A phenylalanine on one of the target's helices is the landmark of this site, with a leucine and an aspartate close by. The target is a phage tail assembly protein from Zoogloea, possibly just one domain of it, and the binder is a nanobody. Every structure and binding change here is computed, not measured.

Target sequence: MTATTNTTAGKAGSLTTVELDHPITRGETEIRSVQIRKPKAGDLRGVSLSDLFDMKADTVMAVLPRVSTPTLAPHEINQLEVADLFKFSVRLVAVLLPAEAQQEVTQLGLN

Starting nanobody: QVQLQESGGGLVQPGGSLRLSCAASGDTSSIKASGWYRQSPGKQRELVATILGGNLIFHVYSVKGRFTISRENAKNAWYLQMNSLKPEDTGVYYCHAILSLTEHSWGQGTQVTVSS

In silico complex, binder last:
């Protein structure tokens, strides 16, 4: 679409997208931002929803490859700066809230 | 299942204070998030504040510094202390809980009116 409104900022996209403070390098490319979708039941395999809402690091790191675009590899997730991991943690919980709360809570995870 | 009941609404002058209470009953151990939302006449319901998991607290900007959400686990209750109330805070306040990926519970709402 050529209209700047829908492509500008991907305004909804920036609220579904985590901007990394430290981009991930893959060969000659960099991943600077990652989109997070709402987990489905299968994405929580082996983890508990209670641990996710507590934002436990090992739970967030286990769910993240299942819901990220581009898909993050475990070794890349293990190398994340804590601030970037926190951004992911907030986004994962925010997408589980009622629609009218998601934008407000997602802003908590932005610098 | 979890049932939620609000109390503490009422009529107050600008600058006044109210404390809302949400009492939860039923399978309260299932609660993963506890919150307060409000709906002003003619507007969509909006978040006011929420407690995620055990202790992550968020207040929306328009109420930050004036409202405080808190939780009392021993009583299966959470509260919204509302200070420095303004006419734009007028609305129906609902407590809310998340129980699972697909299950939420809402109270019936309590009216807060801040009249000038």

Numbering runs sequentially along each chain, with no antibody scheme. At the start, all three of the nanobody's CDR loops reach the region around the target's Phe53, while framework residues rest against the target's stretch from Pro98 to Glu104. Each mutant is built on the running best, initially the starting nanobody, and compared with it.

The first mutant has alanine in place of Lys32, a CDR1 residue that lies against the target's Leu49, Ser50 and Phe53. After this swap, the binder is predicted to show about the same affinity. Alanine still reaches Leu49 and Phe53, although the Ser50 contact goes, as does one between the binder's Leu52 and the target's Val93. The lysine's length and charge apparently add little. The running best stays as it is.

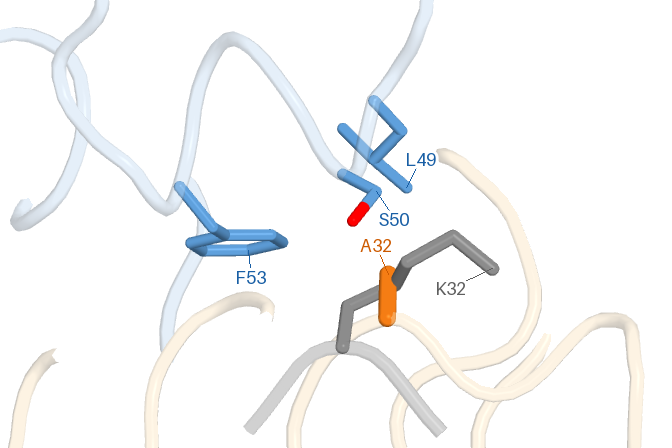
Alanine in place of Lys32 beside target Leu49, Ser50 and Phe53, with the old side chain gray, the new one orange and target residues blue. These views use one predicted model apiece and draw its polar contacts as dashes; the description keeps to bonds found in a majority of the models.

Next comes arginine in place of Leu101, in CDR3, where the leucine nestles against the target's Lys40, Ala41 and Leu44. The model leaves affinity far lower. Arginine finds no stable partner, and the binder's Lys32 loses target Ser50. New contacts from the binder's Phe58 and His104, to target Gly109 and Leu97 respectively, do not compensate. A long, positive side chain is probably a poor match for a greasy patch bordered by a lysine.

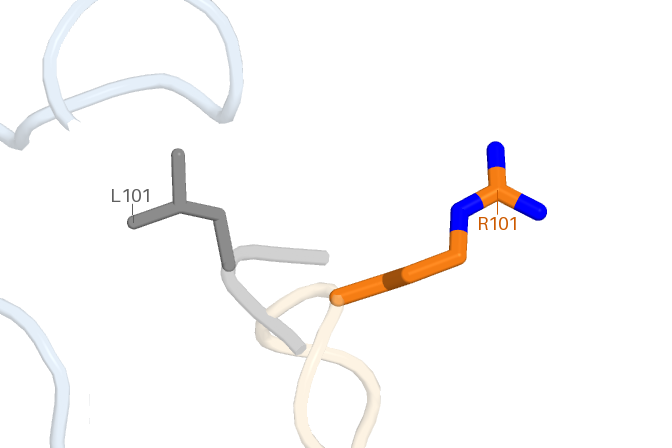
Arginine in place of Leu101, with the old binder laid onto the new pose and no target residue near enough to draw.

In CDR2, Gly53 only grazes the target's Phe53 and Asp54. If arginine is introduced in place of Gly53, the predicted verdict is severe impairment. No reliable bound arrangement emerges, so there are no new contacts to read. The loop may have no room for a side chain here, or may need a backbone shape that glycine adopts most easily.

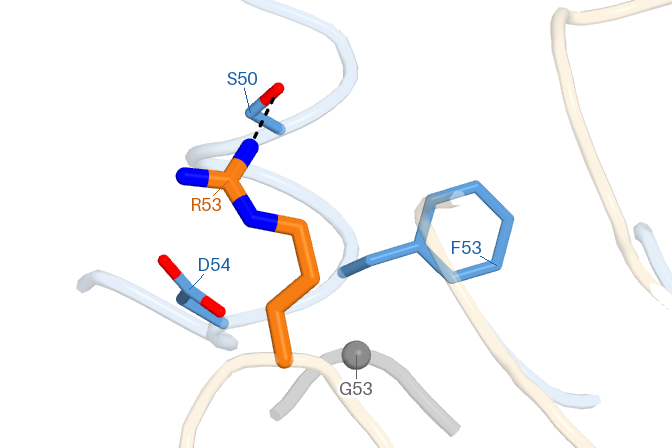
Arginine in place of Gly53, with target Ser50, Phe53 and Asp54.

The binder's Phe58, also in CDR2, leans on Val105 and Leu108 of a target helix. With tyrosine in place of Phe58, modelled binding weakens sharply, and the complex can no longer be placed with confidence. The only addition is a hydroxyl, which suggests that a polar tip is costly against these hydrocarbon side chains.

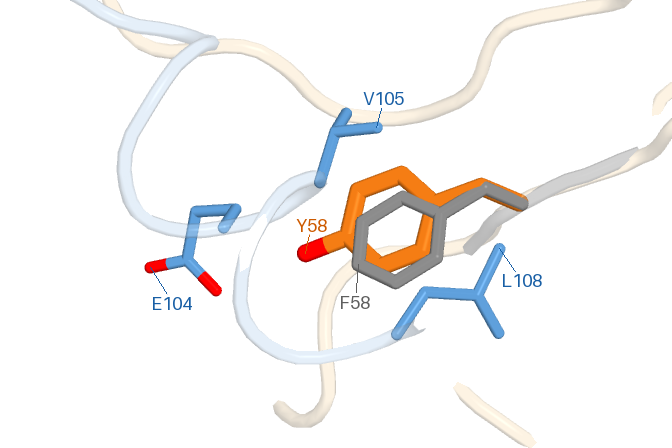
Tyrosine in place of Phe58, laid onto the earlier pose, with target Glu104, Val105 and Leu108.

Glycine in place of Leu101 removes the side chain that meets the target's Lys40, Ala41 and Leu44. This mutant is expected to bind less strongly. Glycine keeps no consistent contact, although the binder's Thr102 now touches target Leu49 and its His104 hydrogen-bonds to the backbone of target Leu96. Losing the hydrophobic packing, and perhaps loosening the loop, seems to outweigh those additions.

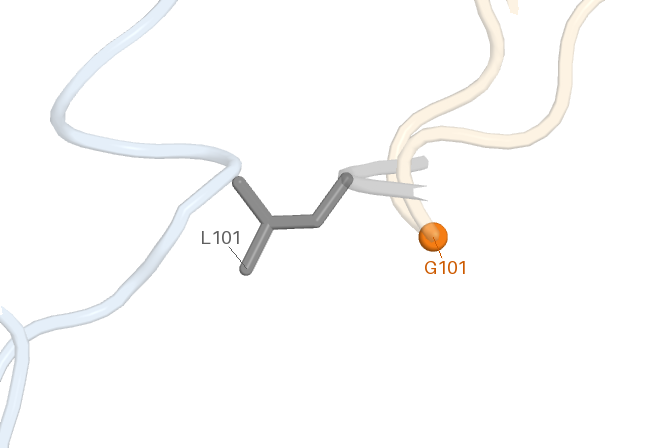
Glycine in place of Leu101, with the old binder laid onto the new pose and no target residue within drawing range.

Asparagine in place of Phe58 offers a small amide where the ring covers the target's Val105 and Leu108. After this swap, the binder shows a large predicted loss in affinity, with no trustworthy pose. Asparagine is both shorter and more polar than phenylalanine, so this agrees with the idea that the helix wants a nonpolar cover.

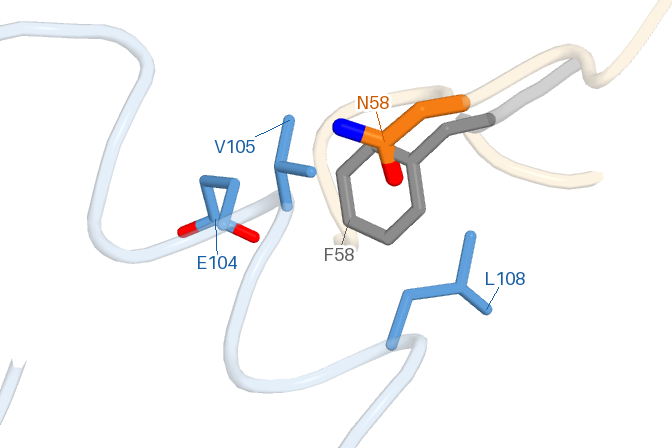
Asparagine in place of Phe58, near target Glu104, Val105 and Leu108.

The binder's His104, in CDR3, rests on the target's Pro98. From the prediction, it would seem that tyrosine in place of His104 leaves affinity much lower. The model cannot settle on a complex. Aromatic rings often pack well on proline, but the binder's Tyr37, His96 and Trp106 already surround this one, so a larger ring may not fit.

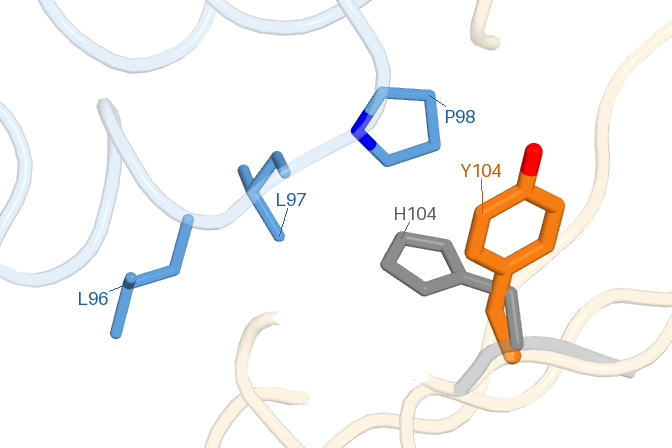
Tyrosine in place of His104, laid onto the earlier pose, with target Leu96, Leu97 and Pro98.

Alanine in place of Gly53 adds just a methyl where the binder skims the target's Phe53 and Asp54. The computed verdict is a major impairment, again without a credible pose. Since alanine fares as badly as arginine, charge is unlikely to be the explanation. Tight space or backbone geometry would account for both.

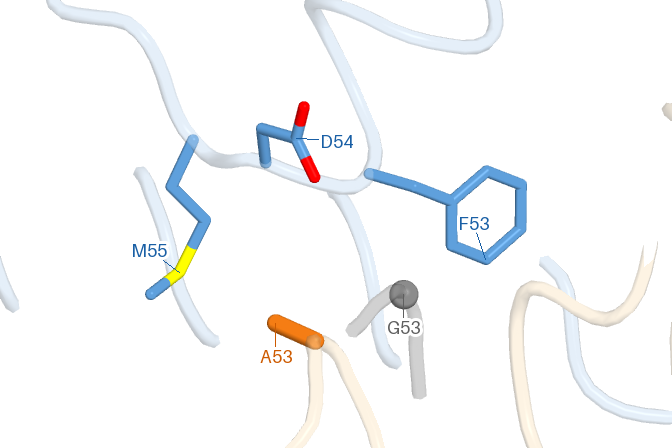
Alanine in place of Gly53, with target Phe53, Asp54 and Met55.

Valine in place of Leu101 puts a shorter, branched side chain where leucine meets the target's Lys40, Ala41 and Leu44. With this swap, predicted binding improves. Valine keeps those partners, adds target Leu96 and makes a backbone hydrogen bond to target Lys38, while the binder's Leu52 lets go of target Val93. A compact hydrophobe plausibly lets the loop sit closer while still supplying the packing that glycine and arginine lack. This mutant becomes the running best.

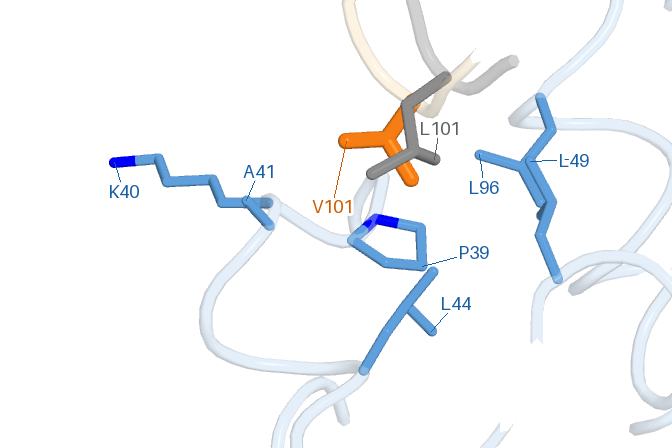
Valine in place of Leu101, among target Lys40, Ala41, Leu44 and Leu96.

With Val101 carried forward, the next swap is glutamate in place of His104, the ring lying on the target's Pro98. The mutant is predicted to bind far less strongly, and its placement is uncertain. Glutamate gives up the flat surface and brings a charge to a nonpolar spot. Taken with the tyrosine result, this points to a need for a ring of modest size.

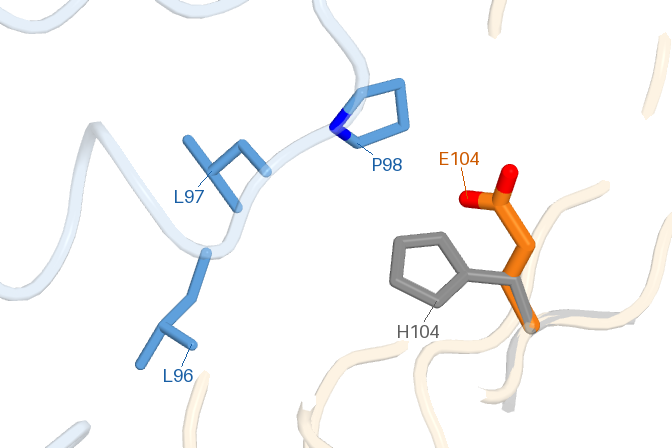
Glutamate in place of His104, laid onto the earlier pose, with target Leu96, Leu97 and Pro98.

In the running best, Leu52 of CDR2 sits against the target's Phe53. After putting histidine in place of Leu52, the binder shows a steep computed loss in affinity. There is no dependable complex to inspect, but a polar, rigid ring is probably a poor substitute for an aliphatic side chain in this hydrophobic neighborhood.

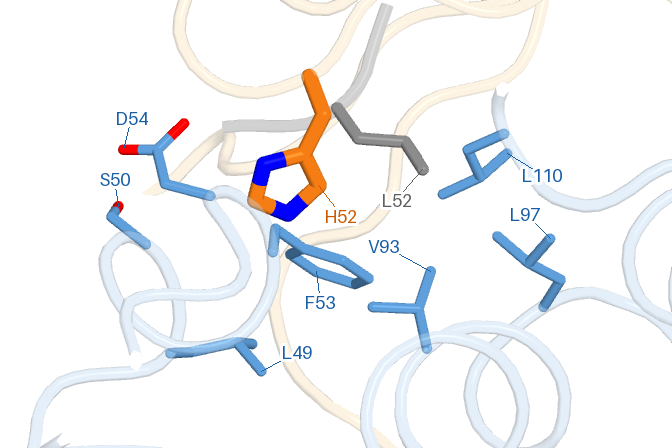
Histidine in place of Leu52, laid onto the earlier pose, with target residues including Phe53, Val93 and Leu97.

Tyrosine in place of Leu52 presents a larger ring at the same contact with target Phe53. It would seem to leave predicted affinity far lower, and the model again finds no convincing pose. Both replacements are flat and carry polar atoms, so shape, polarity or both could be responsible.

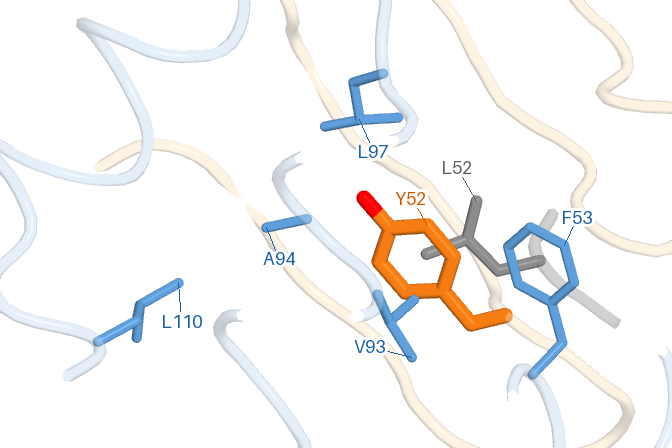
Tyrosine in place of Leu52, with target Phe53, Val93, Leu97 and Leu110.

Ser100, next to Val101 in the binder's CDR3, just brushes the target's Leu49. If arginine is introduced in place of Ser100, the expected result is heavy impairment. The bound arrangement becomes unreliable, and the serine's slight contact does not explain so large an effect. Arginine may crowd Leu49 or disturb the loop that presents Val101.

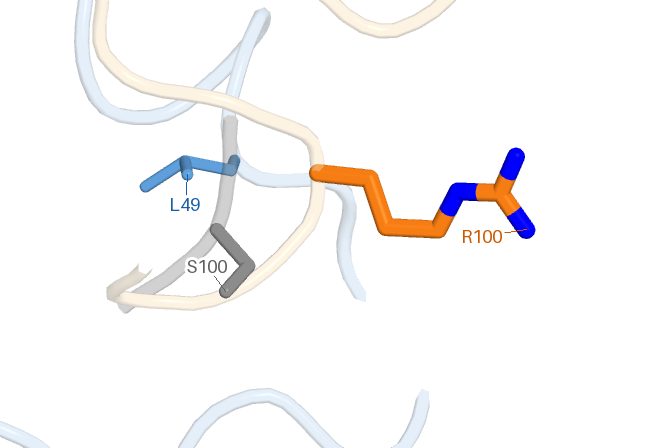
Arginine in place of Ser100, laid onto the earlier pose, beside target Leu49.

Tyrosine in place of Phe58 returns, now alongside Val101, in a design where the phenylalanine touches the target's Glu104, Val105, Leu108 and Leu110. With this swap, modelled binding weakens, though less drastically than before. This time there is a pose to read: tyrosine hydrogen-bonds to Glu104 and stays against Glu104 and Leu108, but loses Val105 and Leu110. An exposed hydrogen bond, which must compete with water, seems a poor trade for that hydrophobic packing.

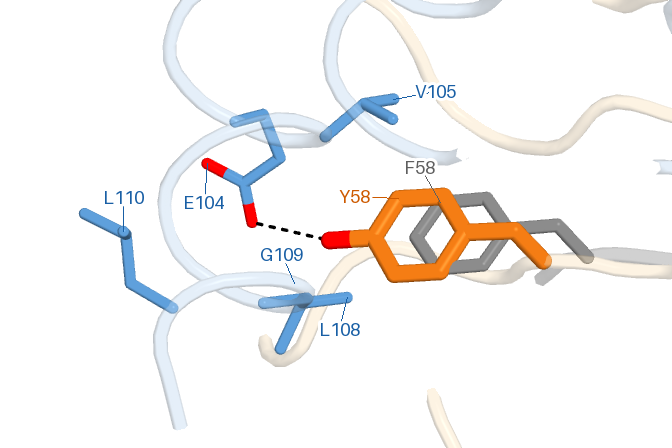
Tyrosine in place of Phe58, with target Glu104, Val105, Leu108 and Leu110.

Glutamate in place of Gly53 goes where the running best passes lightly over the target's Ser50, Phe53 and Asp54. This mutant is expected to bind much less strongly, and it yields no clear complex. Repulsion from Asp54 could contribute, but positive, neutral and negative replacements all do badly. The simpler inference is that the position needs glycine itself.

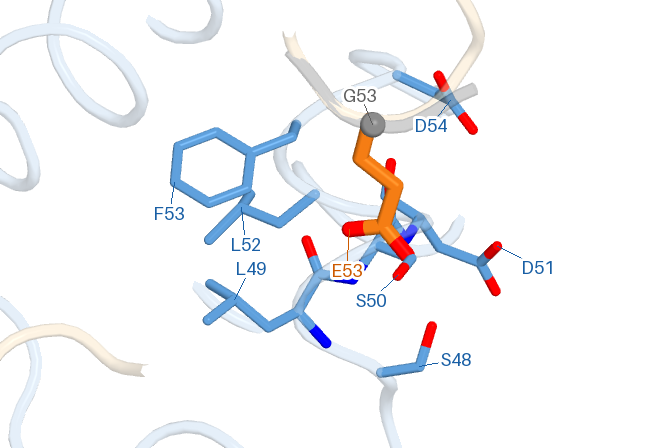
Glutamate in place of Gly53, laid onto the earlier pose, with target residues including Ser50, Phe53 and Asp54.

The next mutant combines alanine in place of Lys32, serine in place of Gly54 and asparagine in place of Leu56. Beforehand, Lys32 touches the target's Leu49 and Phe53. In CDR2, the Gly54 backbone hydrogen-bonds to target Asp54, and Leu56 lies on target Met55. After these swaps, the binder shows a predicted gain in affinity over the running best.

Ala32 retains the lysine's partners. Ser54 keeps the backbone bond and adds a side-chain hydrogen bond to Asp54, while Asn56 trades the Met55 contact for a hydrogen bond to the backbone of target Phe53. The binder's unchanged Asn55 also gains a backbone bond to Asp54. Short polar side chains plausibly suit this edge of the site, but no single swap can take the credit: alanine alone made little difference in the starting design, and the other two are not tested separately. All three go into the new running best.

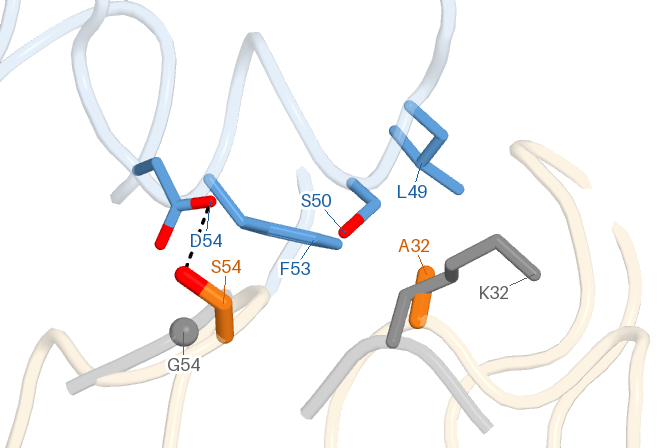
Alanine in place of Lys32 and serine in place of Gly54, with target Leu49, Ser50, Phe53 and Asp54.

Glycine in place of Ala33 removes a CDR1 methyl that presses on the target's Phe53. It would seem to leave predicted affinity higher. Glycine hardly touches the ring, but the binder's Leu52 and His104 now reach target Leu97. Meanwhile the binder's Ile98 loses Leu97, and Asn55 loses its bond to target Asp54. The contacts alone do not settle the reason, though extra room for Phe53 may let the surfaces seat better. Gly33 joins the running best.

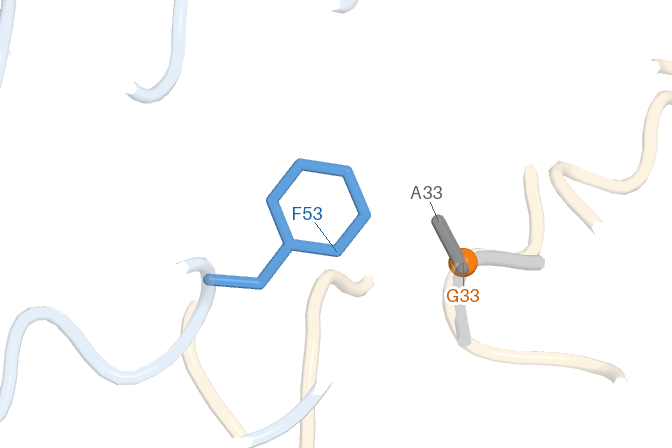
Glycine in place of Ala33, beside target Phe53.

Leucine in place of Gly33 adds a sizeable hydrophobe where glycine only skirts the target's Phe53. If it is introduced, the computed verdict is severe impairment. Leucine does pack against target Phe53 and Leu97, and the binder's Asn56 gains a bond to the backbone of target Asp54 while Phe58 picks up target Glu104. However, the binder's Leu52 and His104 both lose Leu97, and Val101 loses its bond to target Lys38. The leucine probably acts as a wedge, which fits the preference here for glycine over both alanine and leucine.

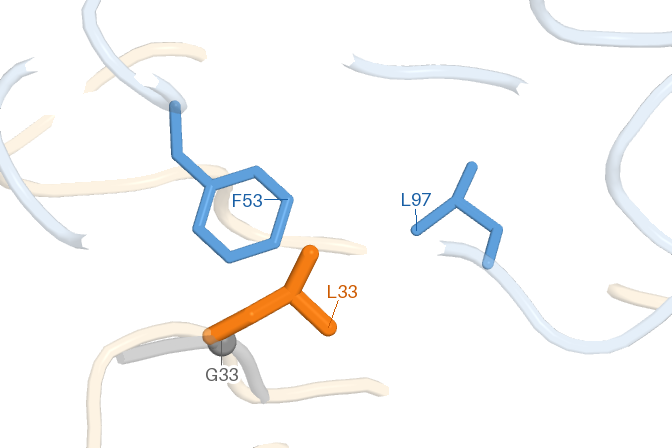
Leucine in place of Gly33, with target Phe53 and Leu97.

The best design overall carries Ala32, Gly33, Ser54, Asn56 and Val101. It is predicted to bind far better than the starting nanobody, with a confidently modelled interface.

Its sequence: QVQLQESGGGLVQPGGSLRLSCAASGDTSSIAGSGWYRQSPGKQRELVATILGSNNIFHVYSVKGRFTISRENAKNAWYLQMNSLKPEDTGVYYCHAILSVTEHSWGQGTQVTVSS

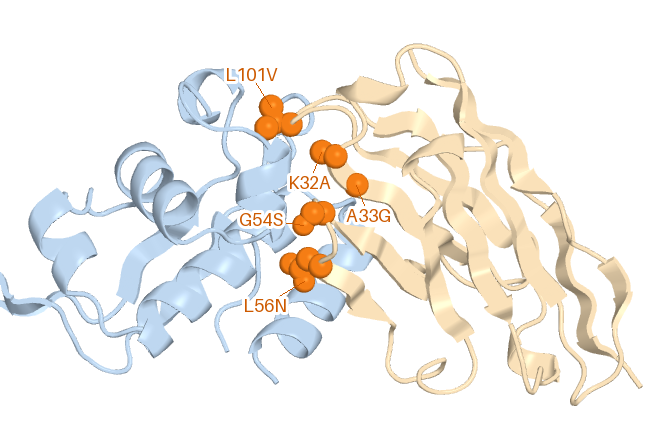
The whole final complex, with the target pale blue, the binder pale orange and side chains that differ from the start as orange spheres.

For this target, the predictions favor a close, mostly nonpolar fit around its Phe53 and Leu97. On the binder, that means leucine at 52, with Ala32 and Ile98 also against Phe53, and glycine at both 33 and 53. Position 101 does best with a compact hydrophobe, valine, facing the target's Ala41, Leu44 and Leu96. Position 58 favors phenylalanine over the target's Val105 and Leu108, and position 104 favors histidine on its Pro98.

Polar contacts appear to belong at the edges, where the binder's Ser54 and Asn56, supported only as part of a combination, bond to target Asp54 and the Phe53 backbone. The framework's contacts persist but go untested, including Tyr37 and Trp106 on target Pro98 and the salt bridge from Arg45 to target Glu100. The predictions argue against bulk at binder position 33, a side chain at 53, polar replacements at 52 or 58, arginine at 100 or 101, glycine at 101, and tyrosine or glutamate at 104.